Substitutions in a minibinder designed against a bacterial metal-binding protein

The target is a bacterial metal-binding protein, possibly a single domain of it, and the site lies near the C-terminal end of the chain shown. The binder is a helical minibinder of 66 residues. Every structure and every effect on binding described here is predicted by computation, not measured.

Target sequence: MNEKHTVFVCTTCASTWQDGKRVGVSGGQILFDRLTQLYEEWQLAPEFSLQAVECMSACNSPCVVTFAAAGKCTYVFGTLPAEDSAAAILECASKYHAKNDGLLPWSERPEPLKKGIVARVPPMSS

Starting binder sequence: SLRRRFLRRAIRLNPRMGRRIARLLSRGGERIFRSYEKGIADESMSDMDMLDMMEDFLRQLEEAAQ

A model of the two together, with the target as the first chain:
């Protein structure tokens, strides 16, 4: 059974609140929309699922994106600029896809993903 | 020197990893050091960013030493 790779995007990150109501479009939503636009022309799109999630508990480090796949290391990246990171995220996801174990060398990461890492989780056994 | 300053920080952050990096660099690894030099020299790297880079740097040094 073939497992898809997934890019999770936190859409509540970088929200502005006024009187308990969210005002405007969050940074996370901007990033997700930009990624969705680029995804349409991305040659690895059939290999990936792009998923919006409400919260990954990393909103102190906005914007937050996670790469995950069965048998691969899971990376949680933060501090990604909402309006400028989408292309770099997909470039990095392409490199992640190419690594059998998902271990993504720091030197190969695009600049926005060289800093601000939130977590790196080892792959599940077997 | 850049190497010495980096190694002092690396050992402070994670003594096991830092000392292993130091040992491997004393035996070689110049090409790999150069490929990480921009991060090694970057004073704006947080401790978490530095640890992230160090783990990957160590892995590549170990592979090159085999």
């Amino acid at each position: 059974m073939n497992e898809k790779h997934t890019v999770f995007v936190c859409t509540t990150c970088a929200s502005t609140w006024q009187d308990g109501k969210r005002v405007g479009v969050s940074g996370g939503q901007i990033l997700f929309d930009r990624l969705t636009q680029l995804y349409e022309e991305w040659q690895l799109a059939p290999e990936f699922s792009l998923q919006a999630v409400e919260c990954m508990s990393a909103c102190n480090s906005p914007c937050v994106v996670t790469f995950a796949a069965a048998g691969k290391c899971t990376y949680v990246f933060g501090t990604l600029p909402a309006e400028d990171s989408a292309a770099a995220i997909l470039e990095c996801a392409s490199k992640y896809h190419a690594k059998n174990d998902g271990l993504l060398p720091w030197s190969e990461r695009p600049e926005p993903l060289k800093k601000g890492i939130v977590a790196r989780v080892p792959p599940m056994s077997s | 020197s850049l190497r010495r300053r980096f190694l002092r920080r690396a050992i402070r952050l994670n003594p096991r990893m830092g000392r292993r990096i130091a040992r491997l660099l004393s035996r070689g690894g110049e090409r790999i050091f150069r490929s990480y030099e921009k991060g090694i020299a970057d004073e704006s790297m947080s401790d978490m960013d530095m640890l992230d880079m160090m783990e990957d740097f160590l892995r590549q040094l170990e592979e090159a030493a085999q």

The site runs mainly from target Pro105 to Arg120, through helix, loop and strand. It combines the nonpolar surfaces of Pro105, Trp106 and Ile117 with the positive charges of Arg109, Lys115 and Arg120.

In the starting design, binder helix 4 presents four acidic residues to this surface: Asp49, Asp52, Glu55 and Asp56. Binder Met53 on the same helix and Tyr36 on helix 3 lie against target Trp106, while Asp42, Ser44 and Met45, in the loop between these helices, gather around target Lys115. Each variant is made from, and compared with, the best design so far, called the current lead. Initially this is the starting design.

1. Asp56 to Asn gives a poorer predicted binder. In the current lead, this helix 4 aspartate rests against target Pro105 and Trp106 and forms a hydrogen bond to the Trp106 backbone. With asparagine, the complex cannot be modelled reliably, so its contacts are unknown. The two side chains are nearly the same size, which suggests that the charged carboxylate matters, as a strong hydrogen-bond acceptor beside a basic patch. Asp56 is kept.

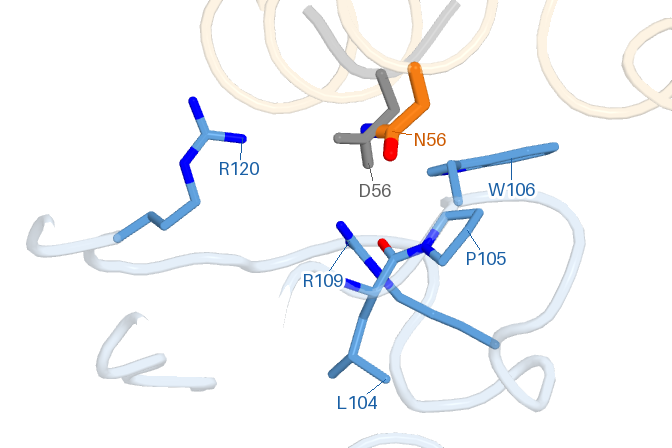
Binder Asp56 to Asn, with the old side chain in gray, the new one in orange, and target residues including Pro105, Trp106 and Arg109 in blue. Here and below, any dashes link polar atoms that lie close in one sampled model; a bond that most other predictions lack is treated as absent in the text.

2. With Asp56 to Tyr, the variant is a much poorer predicted binder. The aspartate's contacts with target Pro105 and Trp106 give way to an uncertain placement of the binder. Tyrosine removes the charge and adds a large ring, which may be hard to fit so close to the target backbone. The current lead stands.

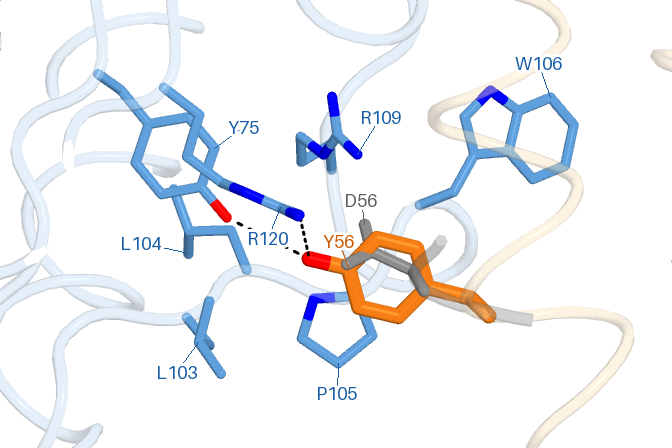
Binder Asp56 to Tyr, shown with target residues including Tyr75, Pro105, Trp106 and Arg109.

3. Leu2 to Lys leaves predicted binding about the same. Neither residue, at the start of helix 1, makes a lasting contact with the target. Elsewhere, the salt bridge between binder Lys38 and target Glu111 disappears without evident cost, a hint that it contributes little. The substitution is not carried forward.

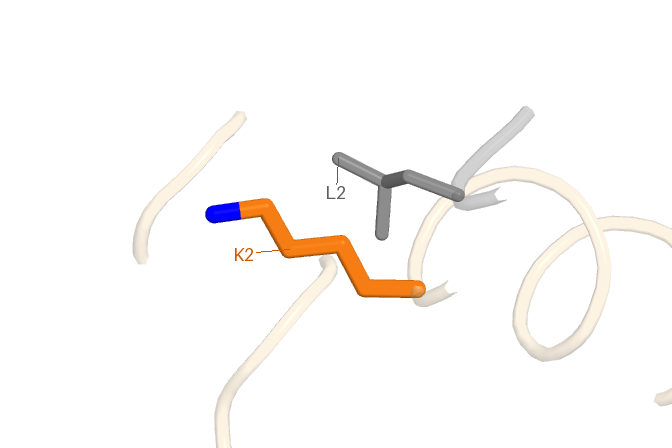
Binder Leu2 to Lys, with no target residue near enough to draw.

4. Arg31 to Glu yields a comparable predicted binder. This helix 3 position has no persistent target contact with either side chain. Although the site is basic, making the binder more negative at a position outside the interface appears to bring no benefit. Arg31 stays.

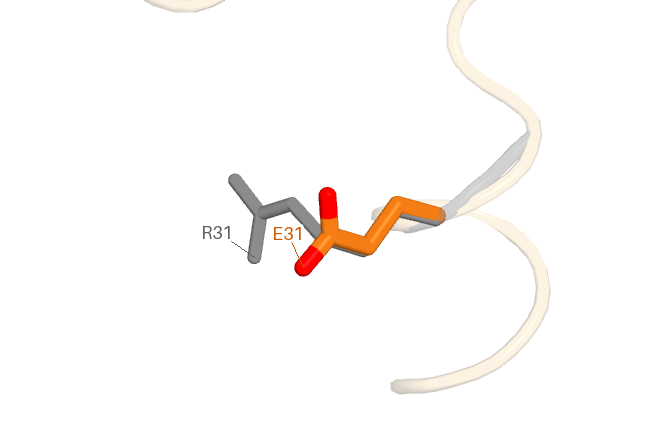
Binder Arg31 to Glu, with the earlier binder superimposed on the new pose and no target residue within drawing range.

5. The Asp56 to Ile variant is a poorer predicted binder. No dependable model of the complex emerges to replace the aspartate's contacts with target Pro105 and Trp106. Isoleucine could in principle lie against those two rings, but its side chain cannot accept a backbone hydrogen bond, a plausible reason for the decline. The variant is set aside.

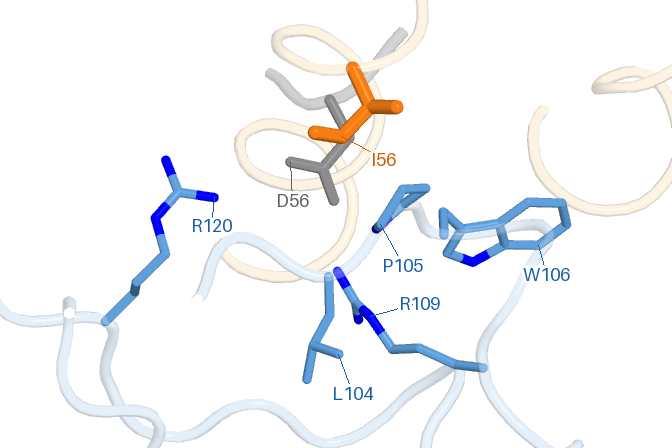
Binder Asp56 to Ile beside target Leu104, Pro105, Trp106, Arg109 and Arg120.

6. Changing Asp56 to Leu also produces a poorer predicted binder. Where aspartate bonds to the backbone of target Trp106, leucine leaves the binding geometry unresolved. Leucine generally suits a helix better than isoleucine does, so helix preference is an unlikely explanation. The amide, the aromatic and both aliphatic replacements all lack the carboxylate, which is the simplest inferred cause of their shared decline. Asp56 remains.

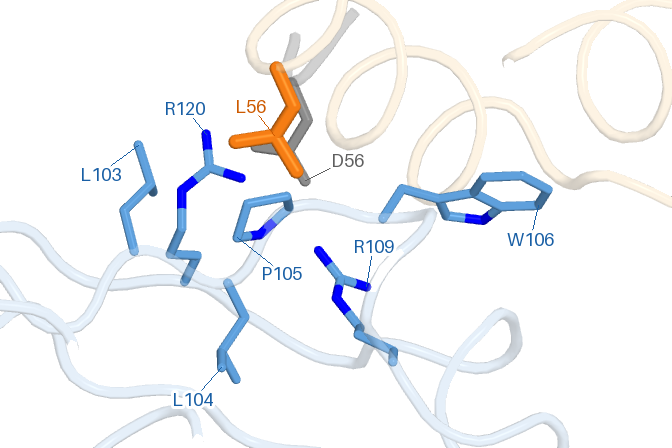
Binder Asp56 to Leu, with target residues including Leu104, Pro105, Trp106 and Arg109.

7. Ala22 to Lys makes no appreciable difference to predicted binding. The position is on helix 2, and neither the small alanine nor the long, charged lysine engages the target consistently. The current lead is unchanged.

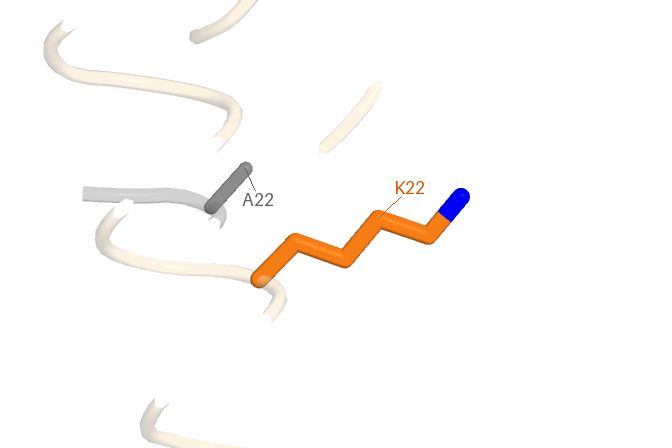
Binder Ala22 to Lys, with no target residue close enough to appear.

8. After Lys38 to Arg, the variant is neither a better nor a poorer predicted binder. The lysine, on helix 3, forms a salt bridge with target Glu111, whereas the arginine only grazes Glu111 and Trp106. As in variant 3, the bridge is lost without a penalty, so it is probably dispensable. Such pairs often add little when water competes for both charges. Lys38 is retained.

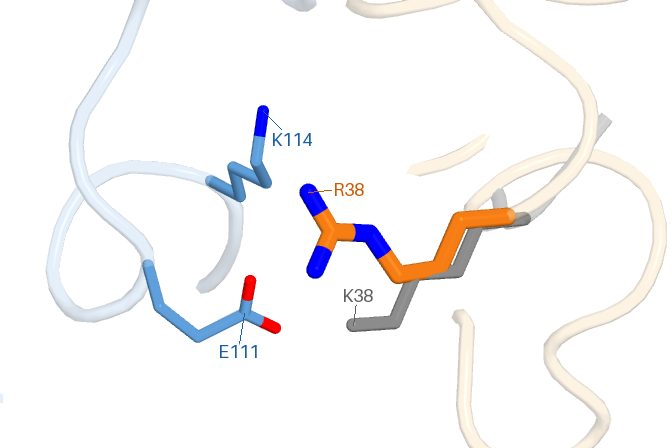
Binder Lys38 to Arg, with target Glu111 and Lys114.

9. Ile21 to Phe gives a predicted binder on a par with the current lead. This helix 2 residue has no sustained contact with the target before or after. The salt bridge from binder Asp52 to target Arg120 is lost, for reasons the contacts do not reveal, and the neutral outcome may mean that the aspartate holds it only marginally. The substitution is not adopted.

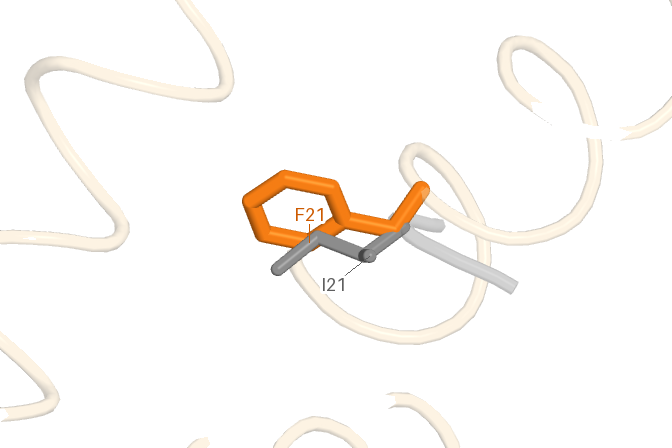
Binder Ile21 to Phe, with no target residue near enough to be shown.

10. Asp52 to Glu makes a much better predicted binder. The aspartate, on helix 4, forms salt bridges with target Arg109 and Arg120 and lies against Ile117. Glutamate keeps these interactions and also packs against both arginines. Its extra methylene probably lets the carboxylate reach them more comfortably while adding contact surface. Other parts of the interface adjust as well: binder Asp42 now presses against target Lys115, binder Met48 meets target Val118, and the hydrogen bond from binder Asp56 moves from the backbone of target Trp106 to that of Ser107. This variant becomes the current lead.

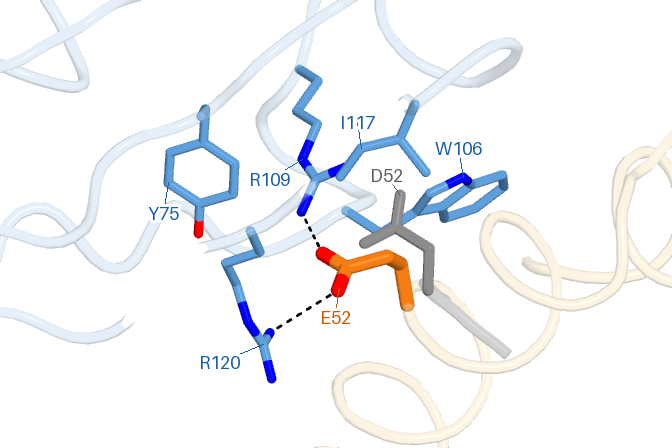
Binder Asp52 to Glu among target Tyr75, Trp106, Arg109, Ile117 and Arg120.

11. Arg31 to Glu, now made alongside Glu52, again leaves predicted binding essentially level. Neither side chain at this helix 3 position holds a contact with the target, which is consistent with the charge reversal being neutral in both backgrounds. The current lead keeps Arg31.

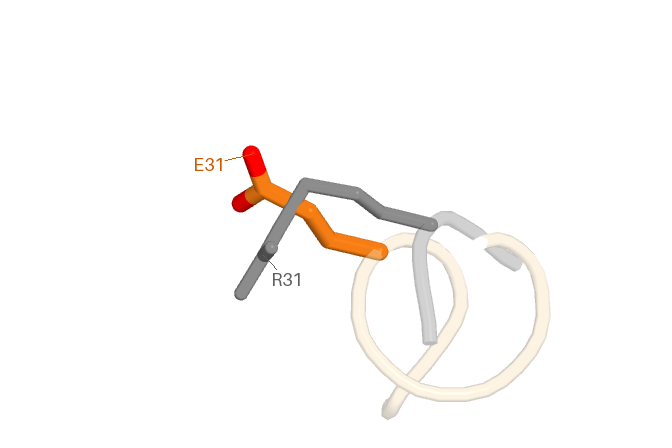
Binder Arg31 to Glu, with no target residue close enough to draw.

12. With Glu52 to Gln, the result is a poorer predicted binder. Glutamine still lies against target Arg109 and Ile117 and forms a hydrogen bond to Arg109, but both salt bridges and the packing against Arg120 are gone. Because glutamine matches glutamate in length, the comparison suggests that reach alone is insufficient and that the arginine pair favors a negative charge. Glu52 is kept.

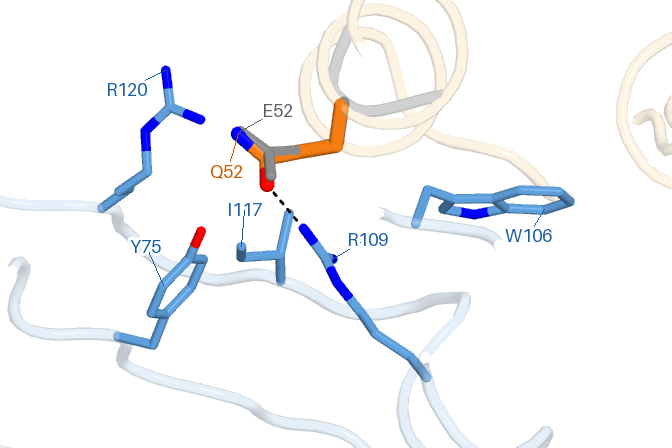
Binder Glu52 to Gln, with target residues including Arg109, Ile117 and Arg120.

13. The Met45 to Leu variant is a poorer predicted binder. In the current lead, this loop methionine touches both target Trp106 and Lys115. Leucine reaches only Lys115, and binder Asp42 also loses its packing against that lysine. Both side chains are hydrophobic, so shape is the likely difference: the longer, flexible methionine can span two target residues where the branched leucine apparently cannot. Met45 stays.

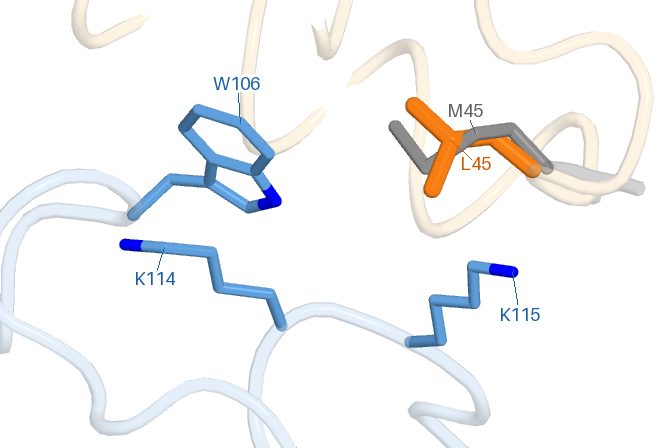
Binder Met45 to Leu beside target Trp106, Lys114 and Lys115.

14. Tyr36 to Arg produces a far poorer predicted binder. The tyrosine extends from helix 3 to lie against target Trp106 and Ser107, whereas the arginine variant has no trustworthy placement on the target. Loss of the aromatic surface next to the tryptophan is a likely cause, and a new positive charge near a basic site may add to it. The variant is dropped.

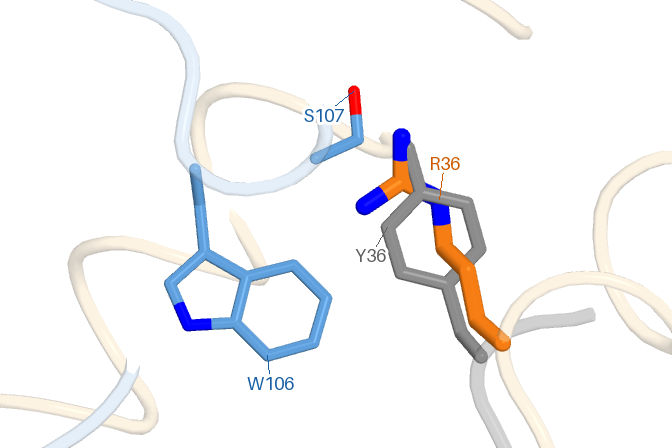
Binder Tyr36 to Arg, with target Trp106 and Ser107.

15. Tyr36 to Phe yields a better predicted binder. Phenylalanine covers the same target residues, Trp106 and Ser107, so the ring appears sufficient without the hydroxyl. Nearby, binder Asp56 regains its hydrogen bond to the backbone of target Trp106, and binder Gln60 gains one to target Ser107. Removing the hydroxyl may let helix 4 settle more favorably against this part of the target. The variant, carrying both Phe36 and Glu52, becomes the current lead.

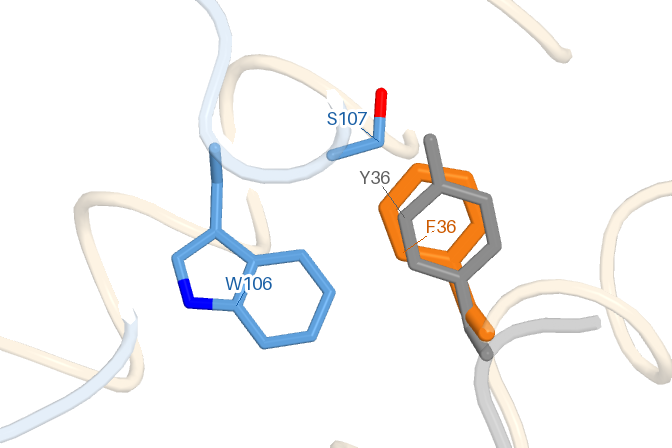
Binder Tyr36 to Phe, with target Trp106 and Ser107.

16. Changing Asp42 to Tyr gives a poorer predicted binder. The loop aspartate both lies against target Lys115 and forms a salt bridge with it. Tyrosine preserves the packing and adds a hydrogen bond to target Glu111, but gives up the charge pairing. The new bond evidently does not make up for it, and Asp42 is retained.

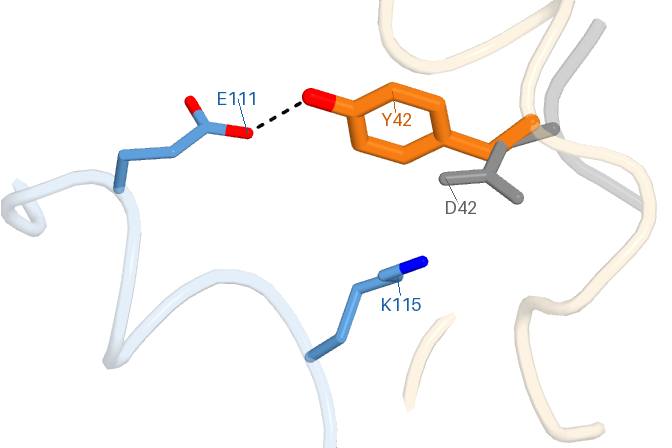
Binder Asp42 to Tyr, shown with target Glu111 and Lys115.

17. The Glu52 to Ile variant is a much poorer predicted binder. Of the glutamate's contacts, only that with target Ile117 survives. The salt bridges to Arg109 and Arg120 and the packing against Arg109 vanish, and binder Met48 loses touch with target Val118. A nonpolar side chain probably leaves the arginines poorly compensated, without even the hydrogen bond that glutamine offers. Glu52 remains.

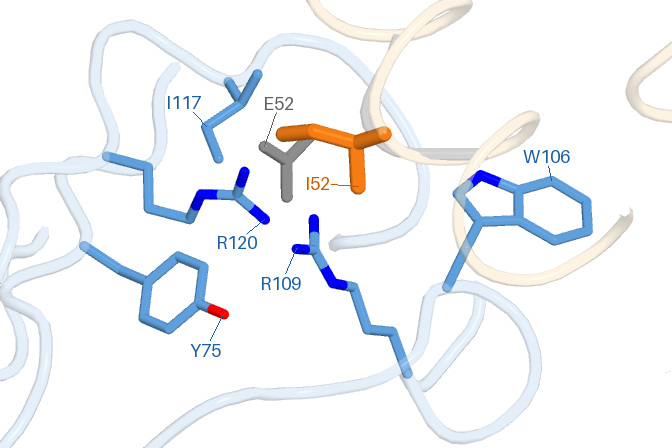
Binder Glu52 to Ile among target Tyr75, Trp106, Arg109, Ile117 and Arg120.

The best design overall is variant 15, which differs from the start by Asp52 to Glu and Tyr36 to Phe. It is a much better predicted binder than the starting design, and its interface is modelled with confidence.

Final binder sequence: SLRRRFLRRAIRLNPRMGRRIARLLSRGGERIFRSFEKGIADESMSDMDMLEMMEDFLRQLEEAAQ

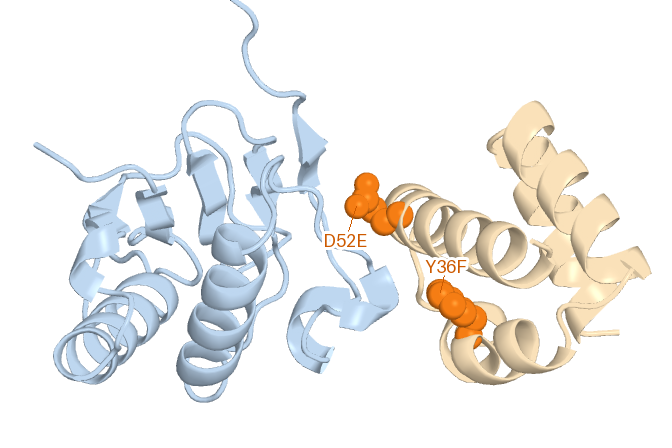
The whole final complex, with the target in pale blue, the binder in pale orange, and the side chains that differ from the start, Phe36 and Glu52, as orange spheres.

Against this target, the predictions favor carboxylates placed precisely along the basic site. Binder position 52 does best with glutamate, which has both the charge and the length to engage target Arg109 and Arg120. Position 56 favors aspartate, hydrogen-bonded to the backbone of target Trp106 and Ser107, and position 42 favors aspartate paired with target Lys115. Around target Trp106, the preference is for well-fitted nonpolar side chains: an aromatic ring at binder position 36, with phenylalanine ahead of tyrosine, and methionine ahead of leucine at position 45. Binder Ser44, Met48, Asp49, Met53, Glu55 and Gln60 complete the modelled interface, but their preferences are untested.

The predictions argue against replacing the acids at binder positions 42, 52 and 56 with uncharged residues, putting arginine in place of the ring at 36, or shortening the side chain at 45. The substitutions tried at positions 2, 21, 22 and 31, outside the interface, and at 38 on its edge make little difference. The predicted gains come from small adjustments to residues that already touch the target, keeping their charge or aromatic character while refining their fit.